Mutating a nanobody against a putative DNA-binding domain

Our starting design is a 124-residue nanobody modelled against a putative DNA-binding domain-containing protein from Gammaproteobacteria, possibly just one domain of it. All structures and binding effects here are computed, not measured.

Target: MQRALYQALLDGDGAAPAGLTTWNGSDPSYRFAVYRNNVMASLINALAENCPVLVQQVGDDFFRAMAAEFIRQHPPTSPVLAGYGARLPAWLADFPPLAEWPWLADLTQLELLCIEALHAADGEPARGAEPTLSADSTLRLHPSLRLFSSPFAVFSLWAAHQQDPAPTEWDPWRPEQVLLFRHQDDVRLIAIDAAERHFIRALQAERPLTHALAAAITQDAQFDARPALRRLHHYGLILCVSGRQET

Starting nanobody: QVKLEESGGGSVQTGGSLRLTCAASGRTSSIKSMGWFRQAPGKEREFVSGISLGSSFTGYADSVKGRFTISRDNAKNTVDLQMNSLKPEDTAIYYCAARPQLIWSTNSDQYQYWGQGTQVTVSS

Computed backbone of the complex, before any changes:
């Protein structure tokens, strides 16, 4: 490990690293688990695999040092590691060495949402032709579907790193909103606007179609729900359509 | 691409001071962090100091901590290394290096762009 990098990490936060010096805590089982080098290396590798764009942004050596500190402060409480690191975005938001890049916490949240979507429960889409919808219809949407919003352009940053070579210029101060979901064992991310986000959020809350339309129209009077509904159907994200039993 | 040029090297007696400057030109928006490395005769290149260009996040090798200060002038695209209390052990060729990642690295293999180097000689 790089000694100077660890020292800079400790000195650069401007405060005593109390969590670092007390990671041995009063629970011997956590101290024992954290001290085992093979366990530490496996946890760091798992976090790196879940956050590849964050790794590319800060560099592998800094990421590994940072992850080691995170693990000492938040050791795993379960043998199931698929969800490990859920606290990482909030931890990064309060991590002084990264204070000058506040969008990295949101980038990390976006990457972890992709992992959550990938591991979400299965759902059987409605079979056959496109669903018939009425004003009082409600939809049950696929469990993998997530909405993400950030004051920073972290989806653009994430998307740029899916290309080779990644672009080097980017404006972080543009808000972005994203629809993401699992399709064919992969995660799809689609940039959306505020009207579509409000529309889909209302549908996820199982509100009537007319309510979802009103929410979207409040954001954009010209909102057209048809492309959004076709996308949900195309990707198999509509599991069930329900209406009122009596009218 | 990115071109890096060091200046400010020279000879000084023990206890003296020197200020090295690294000037970056070309596609400088593609670099996000920089480091200083040095190589003494018969030795491997070693990390001296690093700086993240968008912040005050800096670091130093143990051998120079408290004596050397790295700083950035973003308007001029320069990074300076102020070297005080110089010792004969500081005698080396000093190189600046740059990378696209936000955080500097102590590993020279992690840098994409390098200057030609400037000689620093500290006599007893």
């Amino acid at each position: 490990m790089q000694r100077a990098l660890y020292q800079a990490l400790l000195d650069g936060d401007g405060a005593a690293p109390a969590g670092l010096t007390t990671w041995n805590g009063s629970d011997p089982s956590y101290r024992f688990a954290v001290y085992r080098n093979n366990v530490m290396a496996s946890l760091i590798n798992a976090l790196a695999e879940n956050c590849p764009v964050l790794v590319q942004q800060v560099g592998d050596d800094f990421f590994r040092a940072m992850a080691a500190e995170f693990i000492r402060q938040h050791p795993p409480t379960s043998p199931v590691l698929a969800g490990y690191g859920a606290r990482l975005p909030a931890w990064l938001a309060d991590f002084p060495p990264l204070a000058e890049w506040p969008w990295l916490a949101d980038l990390t949240q976006l990457e972890l949402l992709c992992i959550e979507a990938l591991h979400a429960a299965d759902g059987e889409p409605a079979r056959g032709a496109e669903p018939t919808l009425s004003a009082d219809s409600t939809l049950r949407l696929h469990p993998s579907l997530r909405l993400f919003s950030s004051p920073f352009a972290v989806f653009s940053l994430w998307a740029a790193h899916q290309q080779d070579p990644a672009p080097t210029e980017w404006d972080p101060w543009r808000p972005e909103q994203v629809l993401l979901f699992r399709h064919q064992d992969d995660v799809r991310l689609i940039a959306i606007d505020a009207a579509e986000r409000h529309f889909i959020r209302a549908l996820q809350a199982e509100r009537p179609l007319t309510h979802a339309l009103a929410a979207a129209i409040t954001q954009d009077a010209q909102f057209d729900a048809r492309p959004a509904l076709r996308r949900l159907h195309h990707y198999g994200l509509i599991l069930c359509v329900s209406g009122r039993q009596e009218t | 691409q990115v071109k890096l040029e060091e200046s400010g090297g020279g000879s000084v007696q023990t206890g003296g001071s020197l200020r090295l400057t690294c000037a970056a030109s070309g596609r400088t928006s593609s670099i996000k962090s920089m480091g200083w490395f040095r190589q003494a005769p018969g030795k491997e290149r070693e990390f001296v100091s690093g700086i993240s260009l968008g912040s005050s996040f800096t670091g130093y090798a143990d051998s120079v901590k408290g004596r050397f200060t790295i700083s950035r002038d973003n308007a001029k695209n320069t990074v300076d290394l102020q070297m005080n209390s110089l010792k004969p052990e500081d005698t080396a060729i000093y190189y600046c290096a740059a990378r696209p990642q936000l955080i500097w690295s102590t590993n020279s293999d992690q840098y994409q762009y390098w200057g030609q180097g400037t000689q620093v000689t500290v006599s007893s």

Numbering is sequential along each chain rather than by an antibody scheme. The nanobody sits against a largely helical patch, led by CDR3. Its Q101 lies along target Q57, V58 and G59, and its L102 forms a backbone hydrogen bond with target Q57. Binder I103 meets target V58, F62 and W101, binder W104 covers target A4, L5 and A8, and binder S105 hydrogen-bonds to target D61. From CDR2, F57 rests on target A8, L9, F62 and P97, while S52 and S55 touch target W101.

Each candidate is made from, and compared with, the best design so far, called the template. All mutations are in the binder.

Problem: What does T106→S do in CDR3?

Solution: The predicted effect is neutral, and the template stays. Threonine grazes target Q2, A4, L5 and D61, whereas serine grazes only D61. The pose shifts, and binder S55 gains a hydrogen bond to target E100. The missing methyl group seems to matter little.

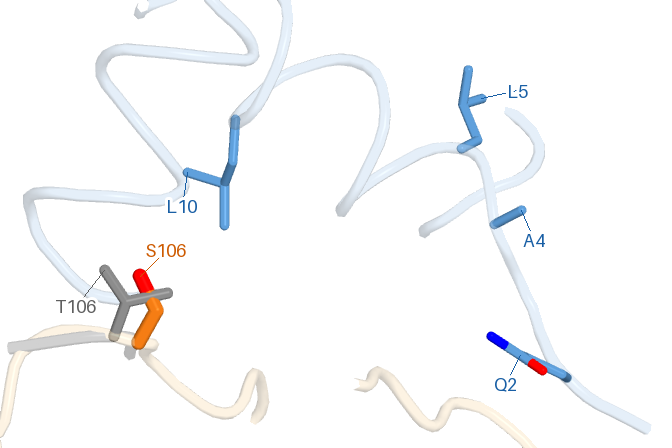
T106→S near target Q2, A4, L5 and L10, with the old side chain gray, the new one orange and target residues blue. These views use one predicted model apiece and draw its polar contacts as dashes; the text counts only contacts that most of the models share.

Problem: How does G59→V fare in CDR2?

Solution: It brings a predicted loss and is dropped. Glycine lightly touches target A8, but valine finds no lasting contact. The pose moves and binder F57 leaves target F62, so the branched side chain may disturb how its aromatic neighbour sits.

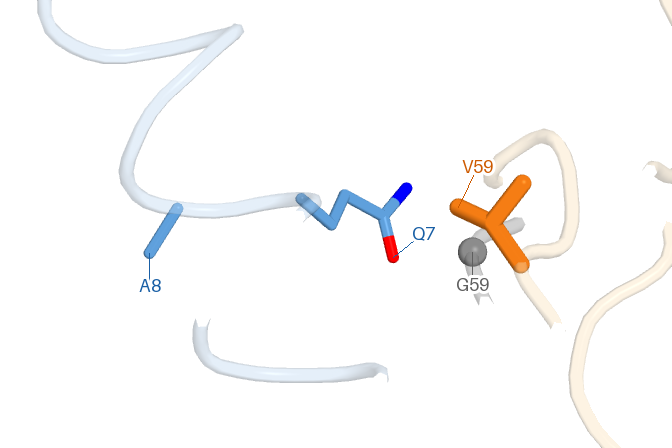
G59→V with target Q7 and A8.

Problem: What follows from L102→D in CDR3?

Solution: The predicted effect is strongly negative, and the complex cannot be placed with confidence. Besides its backbone bond, leucine lies against target Q57, W101 and L104. Aspartate probably pays heavily for bringing a charge into this mostly nonpolar spot.

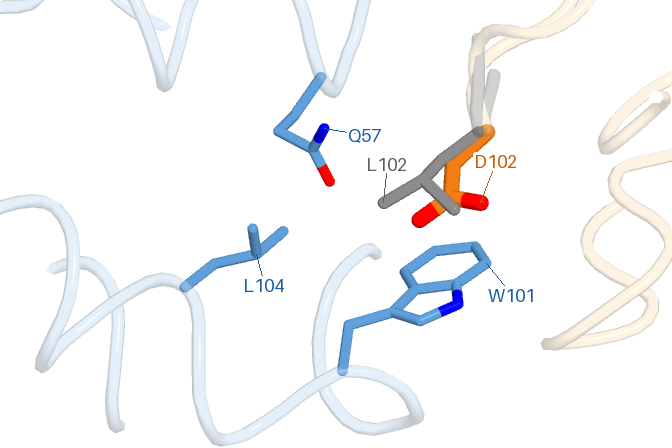
L102→D laid onto the template's pose, with target Q57, W101 and L104.

Problem: And S105→K, in the same loop?

Solution: A large predicted loss results, with no reliable pose. Serine hydrogen-bonds to target D61. Lysine could in principle pair with that acid, but it is probably too long for a place where a small hydroxyl already reaches.

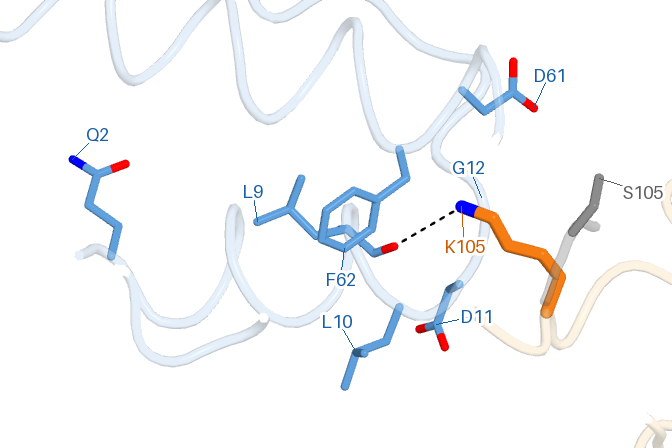
S105→K with target Q2, L9, D11, D61 and F62.

Problem: What happens with L102→Y in CDR3?

Solution: This candidate shows a large predicted loss and an uncertain binding mode. Tyrosine's rigid, hydroxyl-tipped ring may not fit where leucine meets target Q57, W101 and L104. Taken with aspartate, this suggests that both shape and nonpolar character count here.

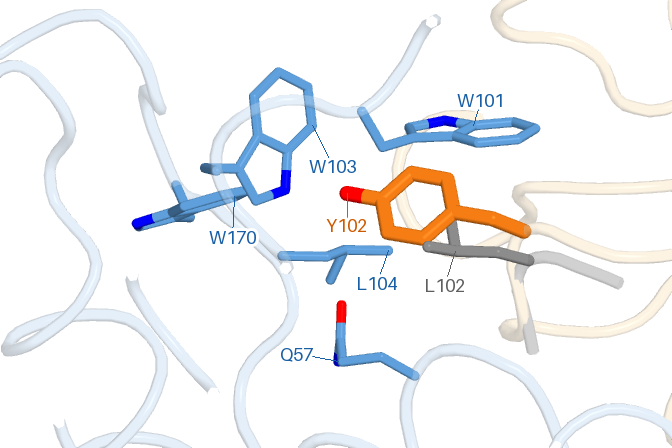
L102→Y with target Q57, W101, W103, L104 and W170.

Problem: What does S29→Y do in CDR1?

Solution: Predicted binding is essentially unchanged, so we keep the template. Serine brushes target T168, and tyrosine holds no steady contact. In a shifted pose, binder F57 trades target F62 and P97 for W101, apparently an even exchange.

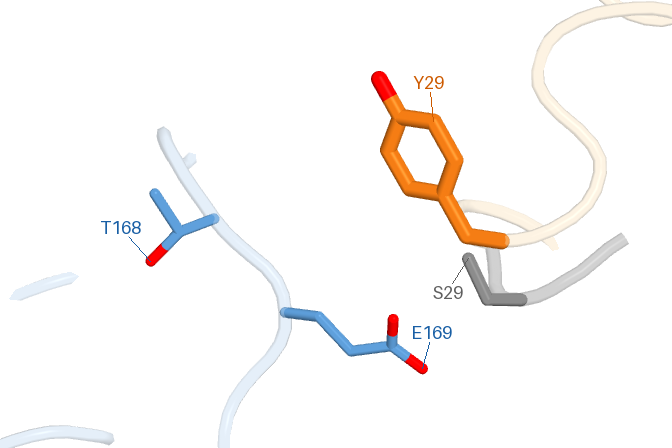
S29→Y with target T168 and E169.

Problem: What comes of R99→D in CDR3?

Solution: The predicted effect is sharply negative, leaving no trustworthy pose. Arginine only skims target V58, G59 and D61, but the target is acidic here, with D60 alongside. Reversing the charge plausibly turns attraction into repulsion.

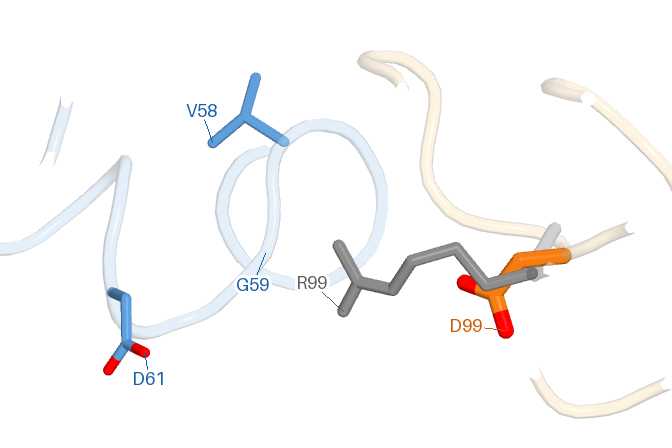
R99→D with target V58, G59 and D61.

Problem: What if S30→I in CDR1 is combined with I103→F and Q110→E in CDR3?

Solution: Together they give a predicted gain and become the template. Phenylalanine keeps isoleucine's contacts with target V58, F62 and W101 and adds L98, perhaps filling this hydrophobic pocket better. Binder position 30 loses its contact with target T168, and neither residue at binder 110 touches the target steadily. Binder S52 also leaves target W101, and binder L102 leaves target L104. This candidate cannot apportion the credit.

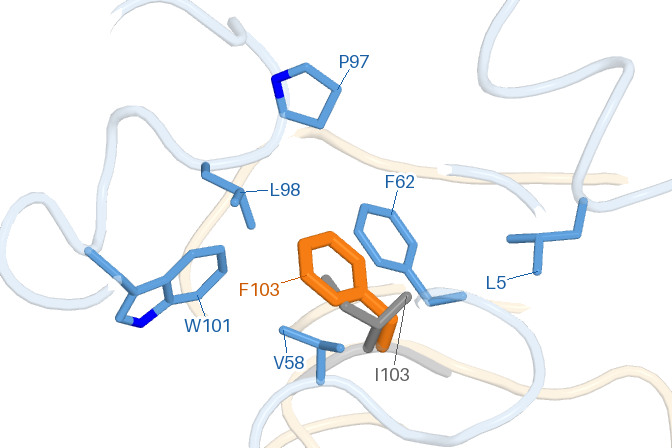
I103→F with target L5, V58, F62, P97, L98 and W101.

Problem: How do K32→R in CDR1, G54→L in CDR2 and F103→I in CDR3 fare together?

Solution: The predicted loss is large, and none is kept. Isoleucine gives up target L98. Arginine newly grazes target T168, while leucine, like glycine, only brushes target E100 and W101. Contacts appear elsewhere, including binder D62 with target R3, without compensating. A less filled pocket may be responsible, but so may either other mutation.

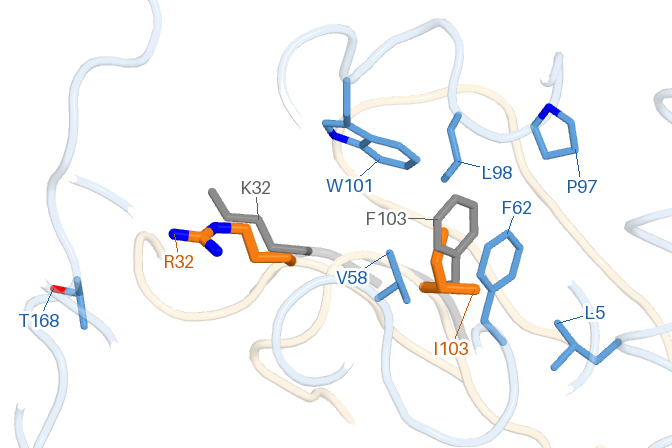
F103→I and K32→R with target V58, F62, L98, W101 and T168.

Problem: What does R99→K do in CDR3?

Solution: The predicted effect is positive, and K99 joins the template. Both residues just skim target V58 and G59. The difference appears at binder E110, which now hydrogen-bonds to the backbone of target D61, despite nearing the like-charged D60. Lysine keeps the positive charge that aspartate reverses, and its slimmer tip may let E110 approach.

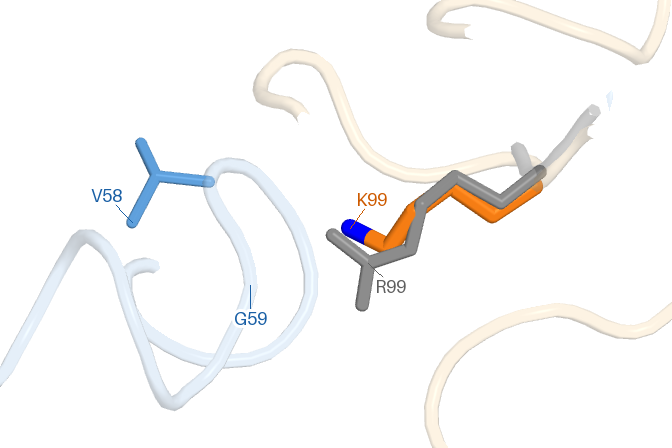
R99→K with target V58 and G59.

Problem: What is the effect of E110→Q in CDR3?

Solution: It causes a large predicted loss, so glutamate stays. Glutamine removes the like-charge pairing with target D60, which it merely grazes, but the hydrogen bond to the target D61 backbone disappears and the pose shifts. That bond may outweigh the repulsion, since a carboxylate is a strong acceptor.

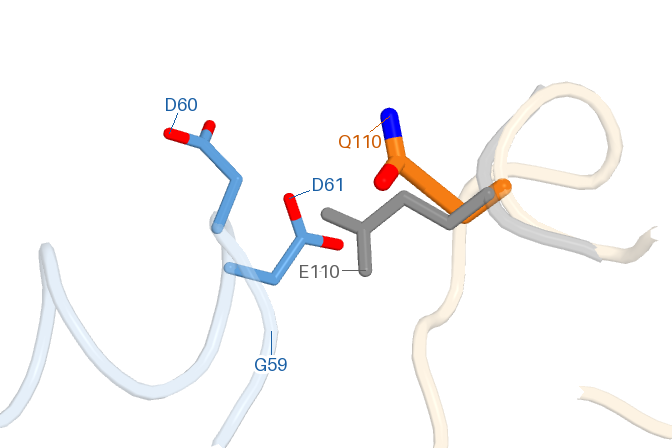
E110→Q with target G59, D60 and D61.

Problem: How does S55→G fare in CDR2?

Solution: We get a predicted gain and a new template. Serine rests on target W101, whereas glycine makes no steady contact. Its neighbours engage instead: binder L53 meets target W101, binder S56 hydrogen-bonds to target E100, and binder F57 reaches target P97. Binder T106 does lose its hydrogen bonding to target D61. Glycine's flexibility may let the loop settle more favorably.

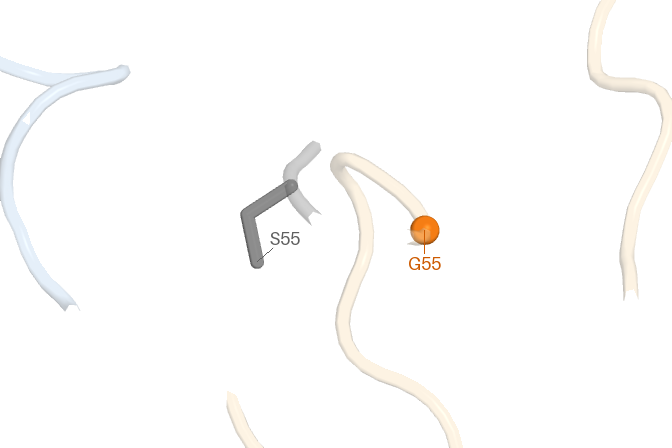
S55→G, with the old binder laid onto the new pose and no target residue close enough to draw.

Problem: What about S29→I in CDR1?

Solution: The predicted effect is heavily negative, and the template stands. Both side chains only graze target T168, yet binder L53 loses target W101, and binder F57 loses target L5 and A8. The effect seems indirect, and the local contacts do not explain it, especially as bulkier tyrosine is tolerated in the starting design.

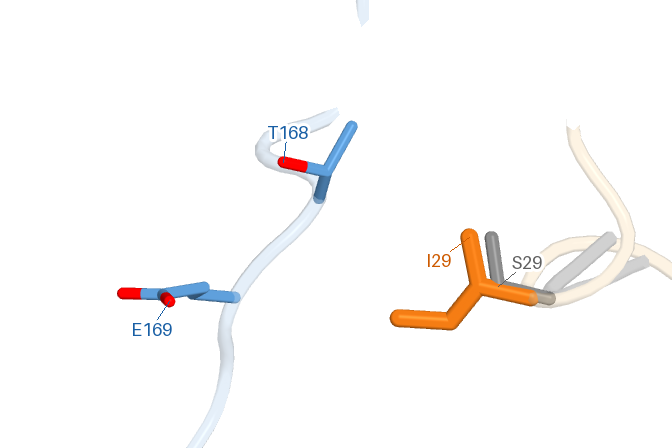
S29→I with target T168 and E169.

Problem: What follows from S29→R in CDR1 with F103→N and S105→G in CDR3?

Solution: The set yields a large predicted loss and no dependable pose, and is discarded. Polar asparagine replaces a ring nestled among target V58, F62, P97, L98 and W101. Glycine removes the hydroxyl that bonds to target D61, and arginine replaces a serine that brushes target T168. The CDR3 mutations are plausible causes, though none is isolated.

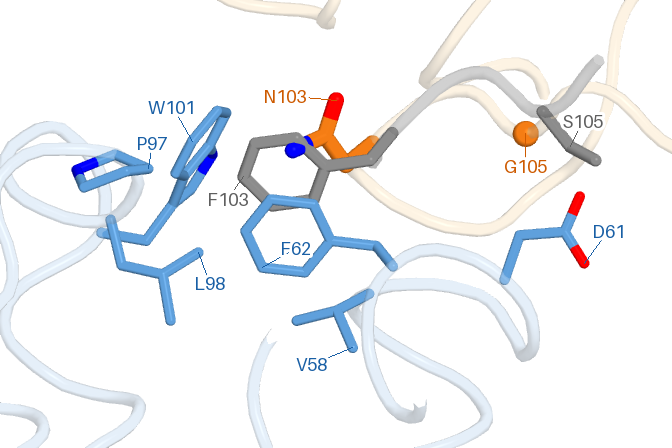
F103→N and S105→G with target V58, D61, F62, P97, L98 and W101.

The best design carries S30→I, S55→G, R99→K, I103→F and Q110→E. It shows a large predicted gain over the start, and its interface is modelled with confidence.

Final nanobody: QVKLEESGGGSVQTGGSLRLTCAASGRTSIIKSMGWFRQAPGKEREFVSGISLGGSFTGYADSVKGRFTISRDNAKNTVDLQMNSLKPEDTAIYYCAAKPQLFWSTNSDEYQYWGQGTQVTVSS

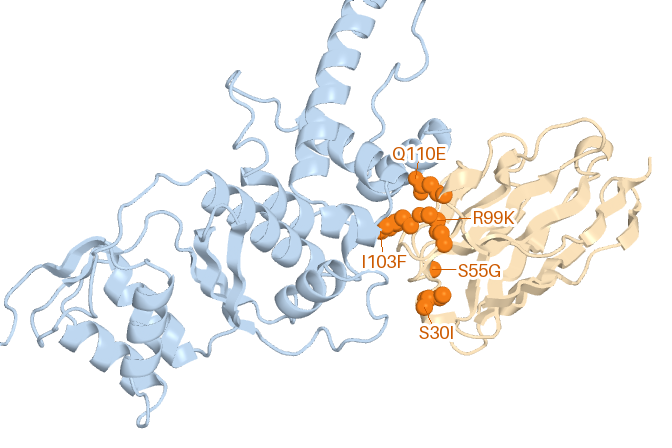
The whole final complex, with the target pale blue, the binder pale orange and side chains that differ from the start as orange spheres.

What does this target want? The predictions favor a hydrophobic core. Binder L102 lies against target Q57 and W101, and binder F103 occupies the pocket of target V58, F62, P97, L98 and W101, although phenylalanine is never tested alone. Binder F57 and W104, neither mutated, cover the target helix around L5 and A8.

At the acidic edge formed by target D60 and D61, the predictions favor a small hydrogen-bonding serine at binder 105, lysine at 99 and glutamate at 110. In CDR2 they favor glycine at 55, with binder L53 and S56 meeting target W101 and E100. They argue against aspartate or tyrosine at binder 102, lysine at 105, aspartate at 99, valine at 59 and, in the final design, isoleucine at 29.